# A Nanobody on the Helical Face of a Bacteroidota PIN Domain

A phenylalanine on a helix of this target met three separate side chains of the nanobody at the outset: an isoleucine, a tyrosine and a lysine. Around it lay a largely hydrophobic and aromatic surface, edged by polar and charged groups. The target is a PIN domain nuclease from Bacteroidota, and the sequence may be one domain of a longer protein.

Target sequence: MEIICLDTSVLVEYYRSKDKSKSFWFALSMKYQFNIPAVVKYEILRGDKKKDKFWINIFEYISILPFDTECAEIASEIYQLLKGKNQLVGSDDIMIAATAKKNKLKIATVNSEHFYRIEGIKIISPKDLNL

Starting nanobody: QVQLVESGGGLVQAGGSLRLSCAASERIHKFRYVGWFRQAPGKEREFVAAINILIIYTDYADSVKGRFTISRDNNKNTISLQMNSLKPEDTAVYYCAASDKQSKTFDADDAEHWGQGTQVTVSS

Co-folded model of the target and the binder:
Amino acid sequence: MEIICLDTSVLVEYYRSKDKSKSFWFALSMKYQFNIPAVVKYEILRGDKKKDKFWINIFEYISILPFDTECAEIASEIYQLLKGKNQLVGSDDIMIAATAKKNKLKIATVNSEHFYRIEGIKIISPKDLNL
Amino acid sequence: QVQLVESGGGLVQAGGSLRLSCAASERIHKFRYVGWFRQAPGKEREFVAAINILIIYTDYADSVKGRFTISRDNNKNTISLQMNSLKPEDTAVYYCAASDKQSKTFDADDAEHWGQGTQVTVSS
Repeated sequence: MEIICLDTSVLVEYYRSKDKSKSFWFALSMKYQFNIPAVVKYEILRGDKKKDKFWINIFEYISILPFDTECAEIASEIYQLLKGKNQLVGSDDIMIAATAKKNKLKIATVNSEHFYRIEGIKIISPKDLNL
Repeated sequence: QVQLVESGGGLVQAGGSLRLSCAASERIHKFRYVGWFRQAPGKEREFVAAINILIIYTDYADSVKGRFTISRDNNKNTISLQMNSLKPEDTAVYYCAASDKQSKTFDADDAEHWGQGTQVTVSS
């Protein structure tokens, strides 16, 4: 099965869902396997004051992709291109995109507007699964 | 090759609680689903509860919703079933089962591995 990157929005949407069987991540799990960029783990944990066992379980089971030196170079290239077009997005989104690009993985996100302007990256949105 | 071993069964009065455990001989992350089925004398085996290991999704039979809780123990290679507010109709042999089939539900026909079962008896 194809491996893809999870953006923070996918995991948070799942966490907050009342009926998880109708969530985007549930639908993705029928077709894909997953990696989580380290920046996504950071974004989730900085907001997890309760230290929910749900996140502990997720991060023990799903592989975390490091943000290494090569990711930093790719992130800088993305930043320069977006800035030159007056289309900057958040720093965390740039680093997530760089991690996916380095590993040649698609990004699953519910916020496709954060990523669609970044060249060389393919996105999976709920619309792509008819959600 | 894969062994599933249930424990925690026994005799309990109605309204009481039991906690079942299922220990696996291999890492449980190799499976898509791990869950519990039960069979009372003269009845067909029925679904009780399951957990999708990958996404930590839990599902329950309607007859046990709100009373039973399935969970994964992070420090042990086990799946647990906490059974509260037990009724005489919960009396059955409880089986742990596992499957690596990707599906929306955990069906008995998809289970590739079964435990030997543990007896739960609920007296009135």

The phenylalanine is Phe26. Residues are numbered sequentially along each chain, not by an antibody scheme. Structures and verdicts on binding alike were computed from modelled interfaces, and nothing was measured. Each mutant carried one substitution on the template, meaning the best design so far, and replaced it only if predicted to bind better.

## CDR1, CDR2 and the helix around Phe26

With Phe31Asn in place in CDR1, the binder was predicted to match the template, which was kept. Phe31 had no steady contact with the target, and neither did Asn31. Exchanging an aromatic ring for a small polar group probably mattered little because the position lay outside the working interface.

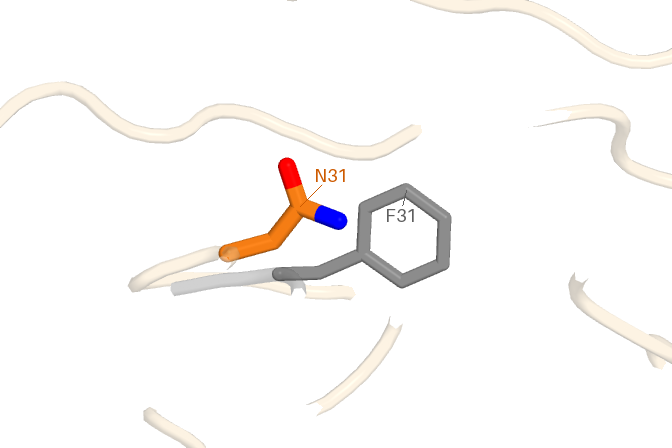
Close-up of Phe31Asn, with the old side chain gray, the new one orange and target residues in blue; none is close enough to be drawn. In every panel, a dashed line is a polar contact in that particular model; some don't hold up in repeat predictions, and the text doesn't count them.

Leu54Arg, in CDR2, was evaluated next, and the resulting mutant was a looser predicted binder than the template, which stayed in place. Leu54 had packed against the target's Phe34, on a strand. Arg54 could not be placed with confidence. A long, charged side chain was probably a poor replacement for a compact hydrophobic one beside that aromatic ring.

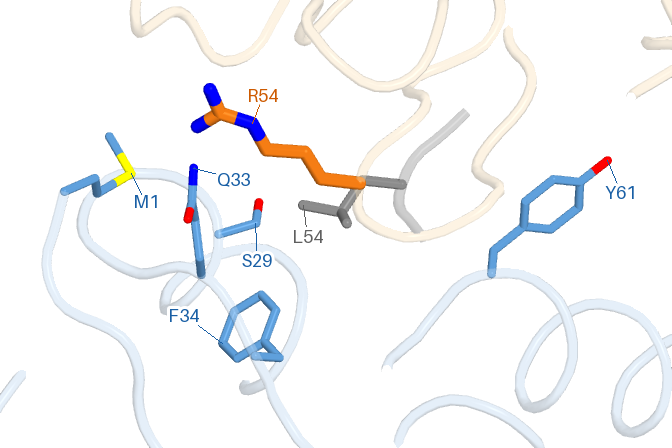
Close-up of Leu54Arg, with target residues Met1, Ser29, Gln33, Phe34 and Tyr61.

The binder bearing Lys104Arg, in CDR3, was predicted to perform like the template, which was retained. Lys104 had packed on the target's helical residues Phe26 and Met30. Arg104 kept both contacts and added a side-chain hydrogen bond to the backbone of Ser21. Both residues are long and positively charged, which may be why the exchange was tolerated; the contacts do not show why the extra bond brought no gain.

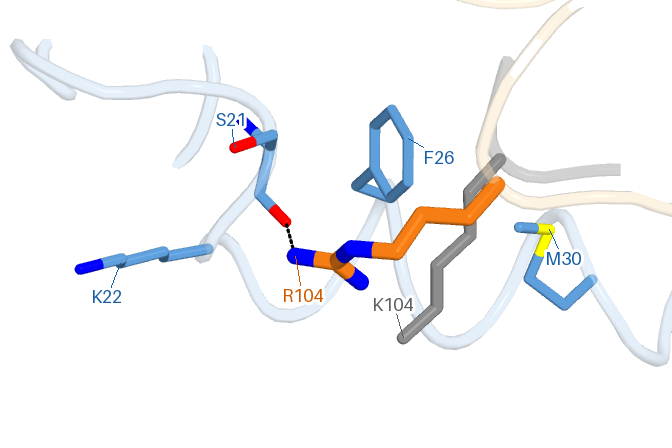
Close-up of Lys104Arg, with target residues Ser21, Lys22, Phe26 and Met30.

Once Tyr57Ile was adopted in CDR2, the binder was expected to hold the target more loosely, and the template went unchanged. Tyr57 had lain across Lys20, Ser21 and Phe26 of the target. No reliable position emerged for Ile57. The isoleucine is hydrophobic but lacks the broad aromatic ring, whose loss is a likely reason for the decline.

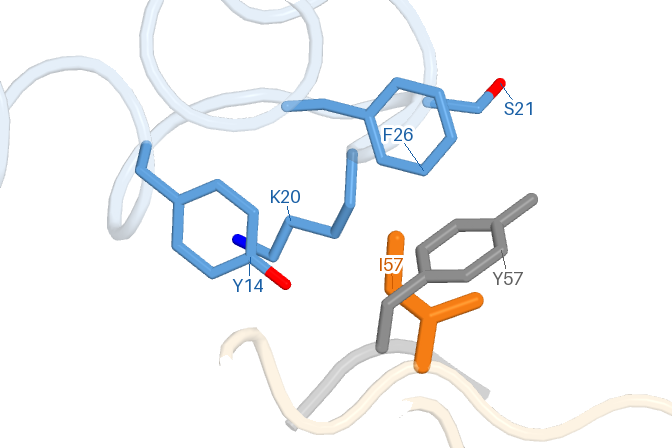
Close-up of Tyr57Ile, with target residues Tyr14, Lys20, Ser21 and Phe26.

The next mutant carried Leu54Phe, and it underperformed the template in predicted binding, so the template stood. Leucine's contact with the target's Phe34 was again replaced by a side chain whose placement was uncertain. Phenylalanine is hydrophobic too, so greasiness alone was evidently not enough; its larger ring may have been too bulky here.

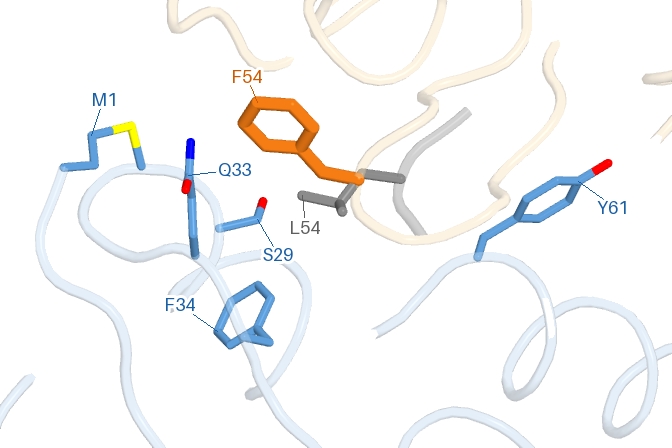
Close-up of Leu54Phe, with target residues Met1, Ser29, Gln33, Phe34 and Tyr61.

## The CDR3 edge and the middle of CDR2

I'd call Gln102Asn, in CDR3, neutral for predicted binding, and the template was kept. Gln102 had packed on the target's Met1, in a loop. The shorter Asn102 left Met1 for Met30, packing there and forming a side-chain hydrogen bond to its backbone. One modest set of contacts had apparently been exchanged for another.

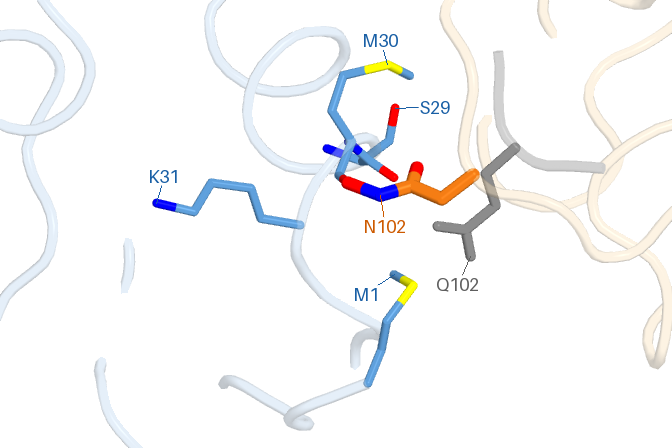
Close-up of Gln102Asn, with target residues Met1, Ser29, Met30 and Lys31.

With Ile55Leu in place in CDR2, the binder was predicted to match the template, which did not change. Both residues packed on the target's Tyr14, Trp25, Phe26 and Ser29, and both gave a hydrogen bond from their own backbone to Tyr14. Elsewhere, the binder's Gln102 lost Met1. The similar size and hydrophobicity of the two side chains plausibly account for the even result.

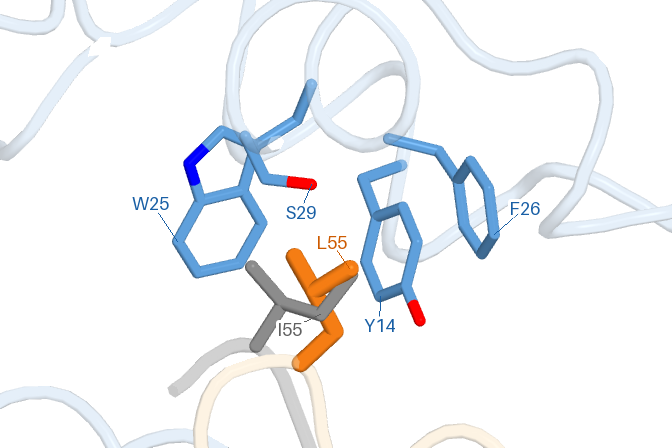
Close-up of Ile55Leu, with target residues Tyr14, Trp25, Phe26 and Ser29.

Leu54Asn was then evaluated, giving a looser predicted binder of the target than the template, which remained. The leucine's packing on Phe34 gave way to an asparagine with no dependable placement. Asparagine is smaller and polar, so it probably offered little to the aromatic ring.

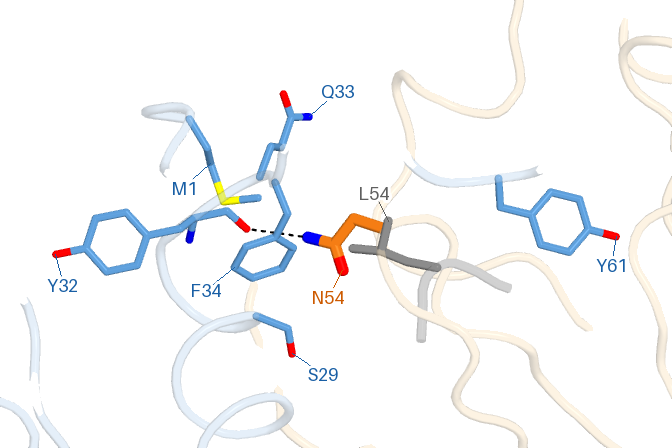
Close-up of Leu54Asn, with target residues Met1, Ser29, Tyr32, Gln33, Phe34 and Tyr61.

The binder bearing Gln102Arg was predicted to outperform the template by a wide margin and became the new template. Gln102 had touched only Met1 of the target. Arg102 packed on Met1 and Met30 and formed a side-chain hydrogen bond to the backbone of Ser29. The binder's Arg32, in CDR1, also gained a hydrogen bond to Ser29, while Leu54 gave up Phe34. Arginine's greater length probably let it serve both methionines at once, which neither glutamine nor asparagine had done.

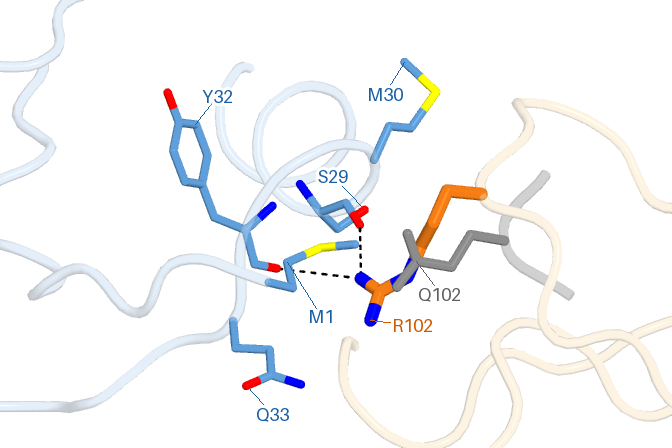
Close-up of Gln102Arg, with target residues Met1, Ser29, Met30, Tyr32 and Gln33.

## From Phe26 to the patch at Asn57

Once Lys104Asn was adopted, the binder was predicted to hold the target far more loosely, and the template carrying Arg102 was retained. In that template Lys104 packed on the target's Phe26. Asn104 had no confident placement. Asparagine is shorter and uncharged, whereas the tolerated arginine was long and positive, so lost reach, lost charge or both may explain the drop.

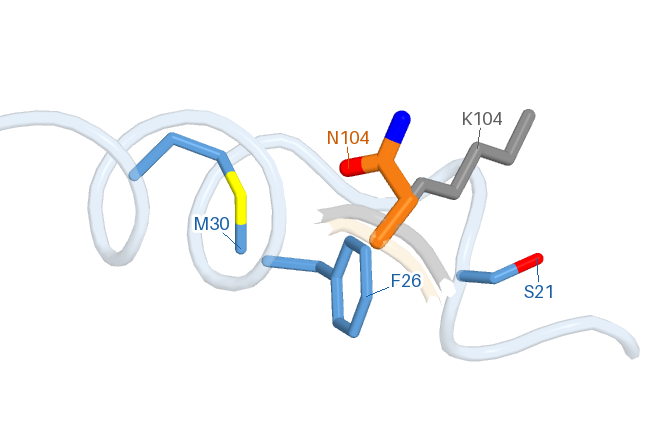
Close-up of Lys104Asn, with target residues Ser21, Phe26 and Met30.

Considered next was the binder carrying Ile55Met, which fell far short of the template in predicted binding and was not kept. Met55 preserved the backbone hydrogen bond to Tyr14 and still packed on Trp25 and Phe26, but it gained packing on Tyr14 and lost Ser29. Further away, the binder's Leu54 lost Tyr61, Arg72 lost its salt bridge with Glu60, and Arg102 lost Met30. Methionine's flexible, unbranched chain may have filled the site less well than isoleucine.

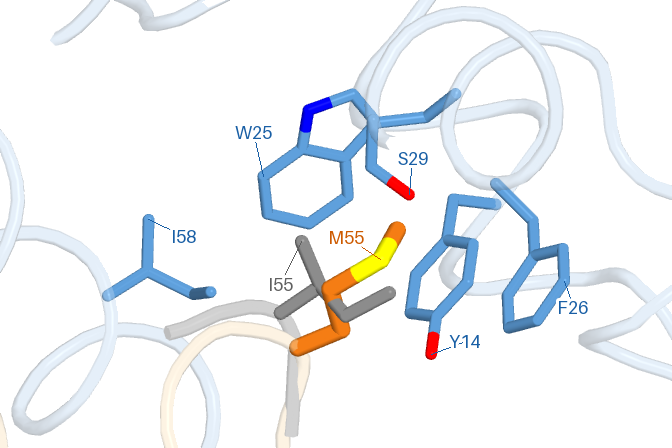
Close-up of Ile55Met, with target residues Tyr14, Trp25, Phe26, Ser29 and Ile58.

I'd call Ile56Leu, in CDR2, a winner for predicted binding, a plain improvement that made this mutant the new template. Yet Ile56 and Leu56 packed on the same target residues, Phe54, Asn57 and Ile58. The contacts therefore do not explain the gain; a subtly better fit of leucine's shape is possible but unproven.

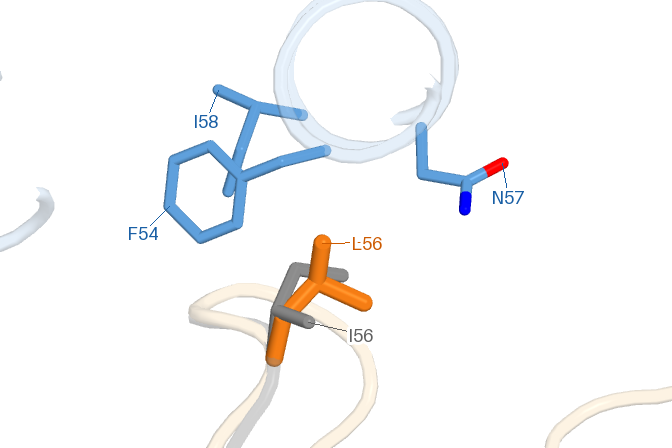
Close-up of Ile56Leu, with target residues Phe54, Asn57 and Ile58.

With Ile53Leu in place, the binder was predicted to underperform the template badly, and the template stood. Ile53 had packed on the target's Tyr61; Leu53 made no steady contact. The neighboring Leu54 moved from Tyr61 and Ile62 to Ser29 and Phe34, and Leu56 lost Phe54. Since the two residues are equally greasy, side-chain shape probably mattered here.

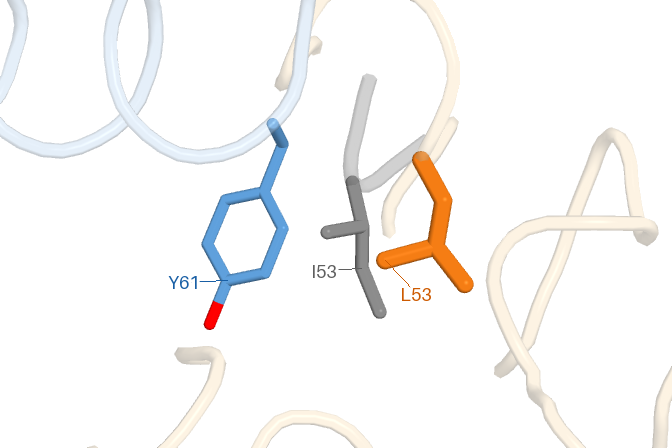
Close-up of Ile53Leu, with target residue Tyr61.

## CDR1 beside Ser29 and the flank of CDR2

Lys30Ser, in CDR1, was the next substitution evaluated, and the mutant was predicted to bind as tightly as the template, which was kept. Neither Lys30 nor Ser30 had a steady contact with the target. The binder's framework residue Lys76 lost its salt bridge with Glu60, but that loss alone evidently cost little in the prediction.

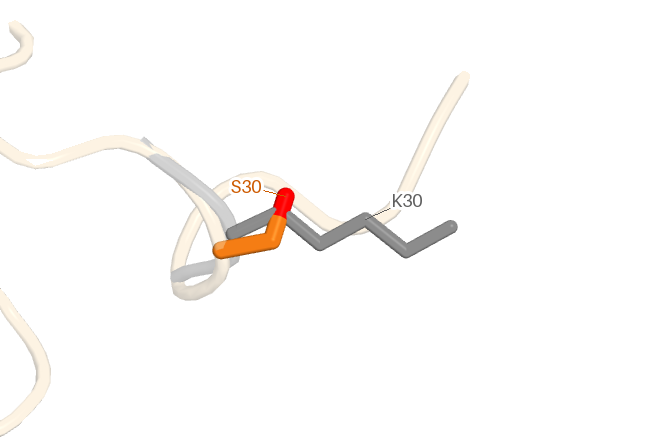
Close-up of Lys30Ser, where no target residue is close enough to be drawn.

The binder bearing Arg32Gln was predicted to perform far worse than the template, which was retained. Arg32 had hydrogen-bonded to Ser29 of the target, including its backbone. Gln32 made only slight contact with Ser29 and Met30. Leu54 also lost Tyr61, Arg72 its hydrogen bond to Tyr61, and Lys76 its salt bridge with Glu60. Glutamine is shorter and uncharged, a probable handicap in replacing arginine.

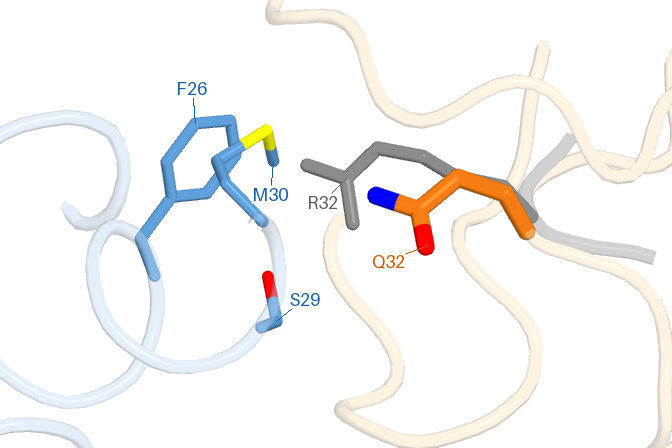
Close-up of Arg32Gln, with target residues Phe26, Ser29 and Met30.

Once Tyr57Val was adopted, the binder was expected to hold the target much more loosely, and the template was unchanged. Tyr57's packing on Lys20, Ser21 and Phe26 was replaced by a valine without a settled position. As with isoleucine, the missing aromatic ring is the likeliest loss, and valine is smaller still.

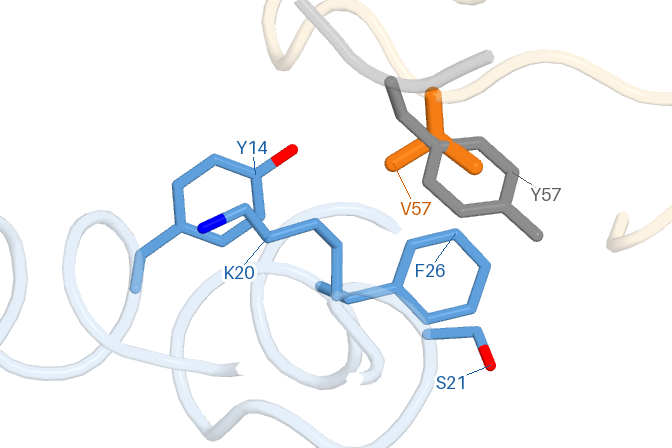
Close-up of Tyr57Val, with target residues Tyr14, Lys20, Ser21 and Phe26.

The following mutant carried Ile55Leu again, now on the improved template, and it underperformed that template in predicted binding. Leu55 reproduced every contact of Ile55, including the backbone bond to Tyr14. Elsewhere, Leu54 gained Phe34 and Arg72 gained a side-chain hydrogen bond to the backbone of Asn57, but Arg72 lost its bond to Tyr61 and Lys76 its salt bridge with Glu60. The direct contacts do not explain the decline; the altered surroundings may have made the position less forgiving. The template was kept.

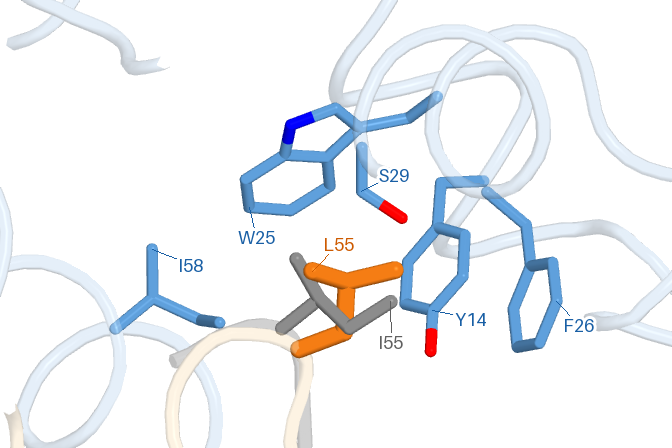
Close-up of Ile55Leu on the later template, with target residues Tyr14, Trp25, Phe26, Ser29 and Ile58.

I'd call Leu54Glu a loser for predicted binding, and the template stayed. Leu54 had packed on the target's Tyr61 and Ile62; Glu54 kept both and added Phe34. His29 gained a backbone hydrogen bond to Tyr61, Arg72 a side-chain bond to the backbone of Asn57, and Lys104 packing on Met30. Against this, Arg72 lost its salt bridge with Glu60 and its bond to Tyr61, and Lys76 lost its own salt bridge with Glu60. A new negative charge near the target's Glu60 was probably unwelcome.

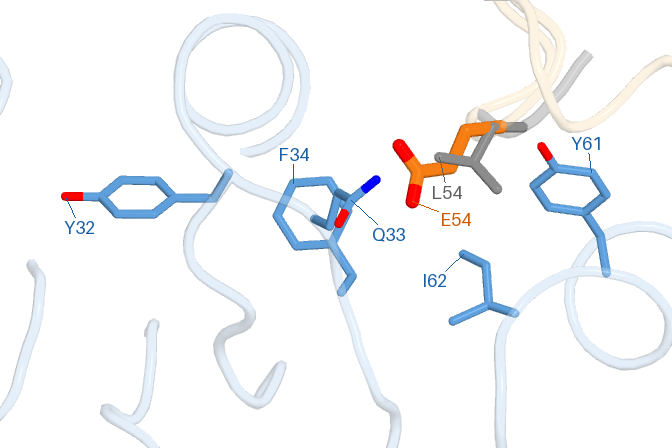
Close-up of Leu54Glu, with target residues Tyr32, Gln33, Phe34, Tyr61 and Ile62.

The best design overall was the template carrying Gln102Arg and Ile56Leu, predicted to bind far better than the starting nanobody.

Final nanobody: QVQLVESGGGLVQAGGSLRLSCAASERIHKFRYVGWFRQAPGKEREFVAAINILILYTDYADSVKGRFTISRDNNKNTISLQMNSLKPEDTAVYYCAASDKRSKTFDADDAEHWGQGTQVTVSS

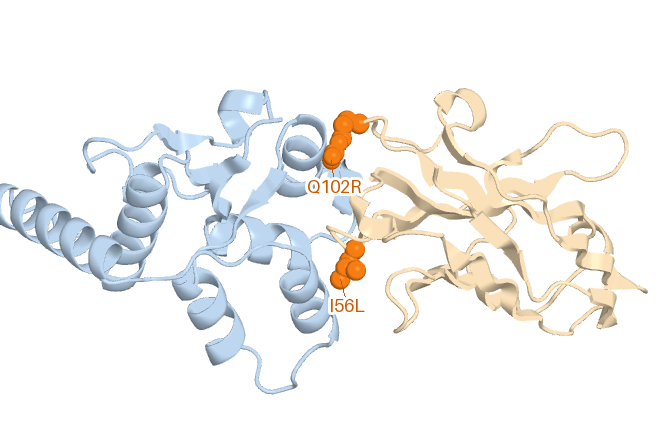
The whole final complex, with the target pale blue, the binder pale orange and the side chains that differ from the start as orange spheres.

## What this target wants from a binder

The predictions favor a hydrophobic CDR2 whose side chains are chosen for shape as well as greasiness. Position 53 favored isoleucine over leucine beside Tyr61. Position 54 favored leucine over arginine, phenylalanine, asparagine and glutamate. At 55, isoleucine was the safest choice over Tyr14, Trp25 and Phe26: leucine was neutral in one template and worse in another, and methionine was much worse. At 56, leucine improved on isoleucine, for reasons the contacts leave open.

Position 57 favored tyrosine across Lys20, Ser21 and Phe26, and the smaller aliphatic residues are best avoided there. Near Ser29 and the methionines, long positive side chains did well: arginine at 102 gave the largest predicted gain, and arginine at 32 outperformed glutamine. At 104, lysine and arginine were equivalent in the one template where they were compared, while asparagine was poor. Positions 30 and 31 tolerated the changes tried, so they offer room for other aims. Framework residues Arg72 and Lys76 reached Glu60 in the final model, but neither was substituted, so their individual worth remains untested.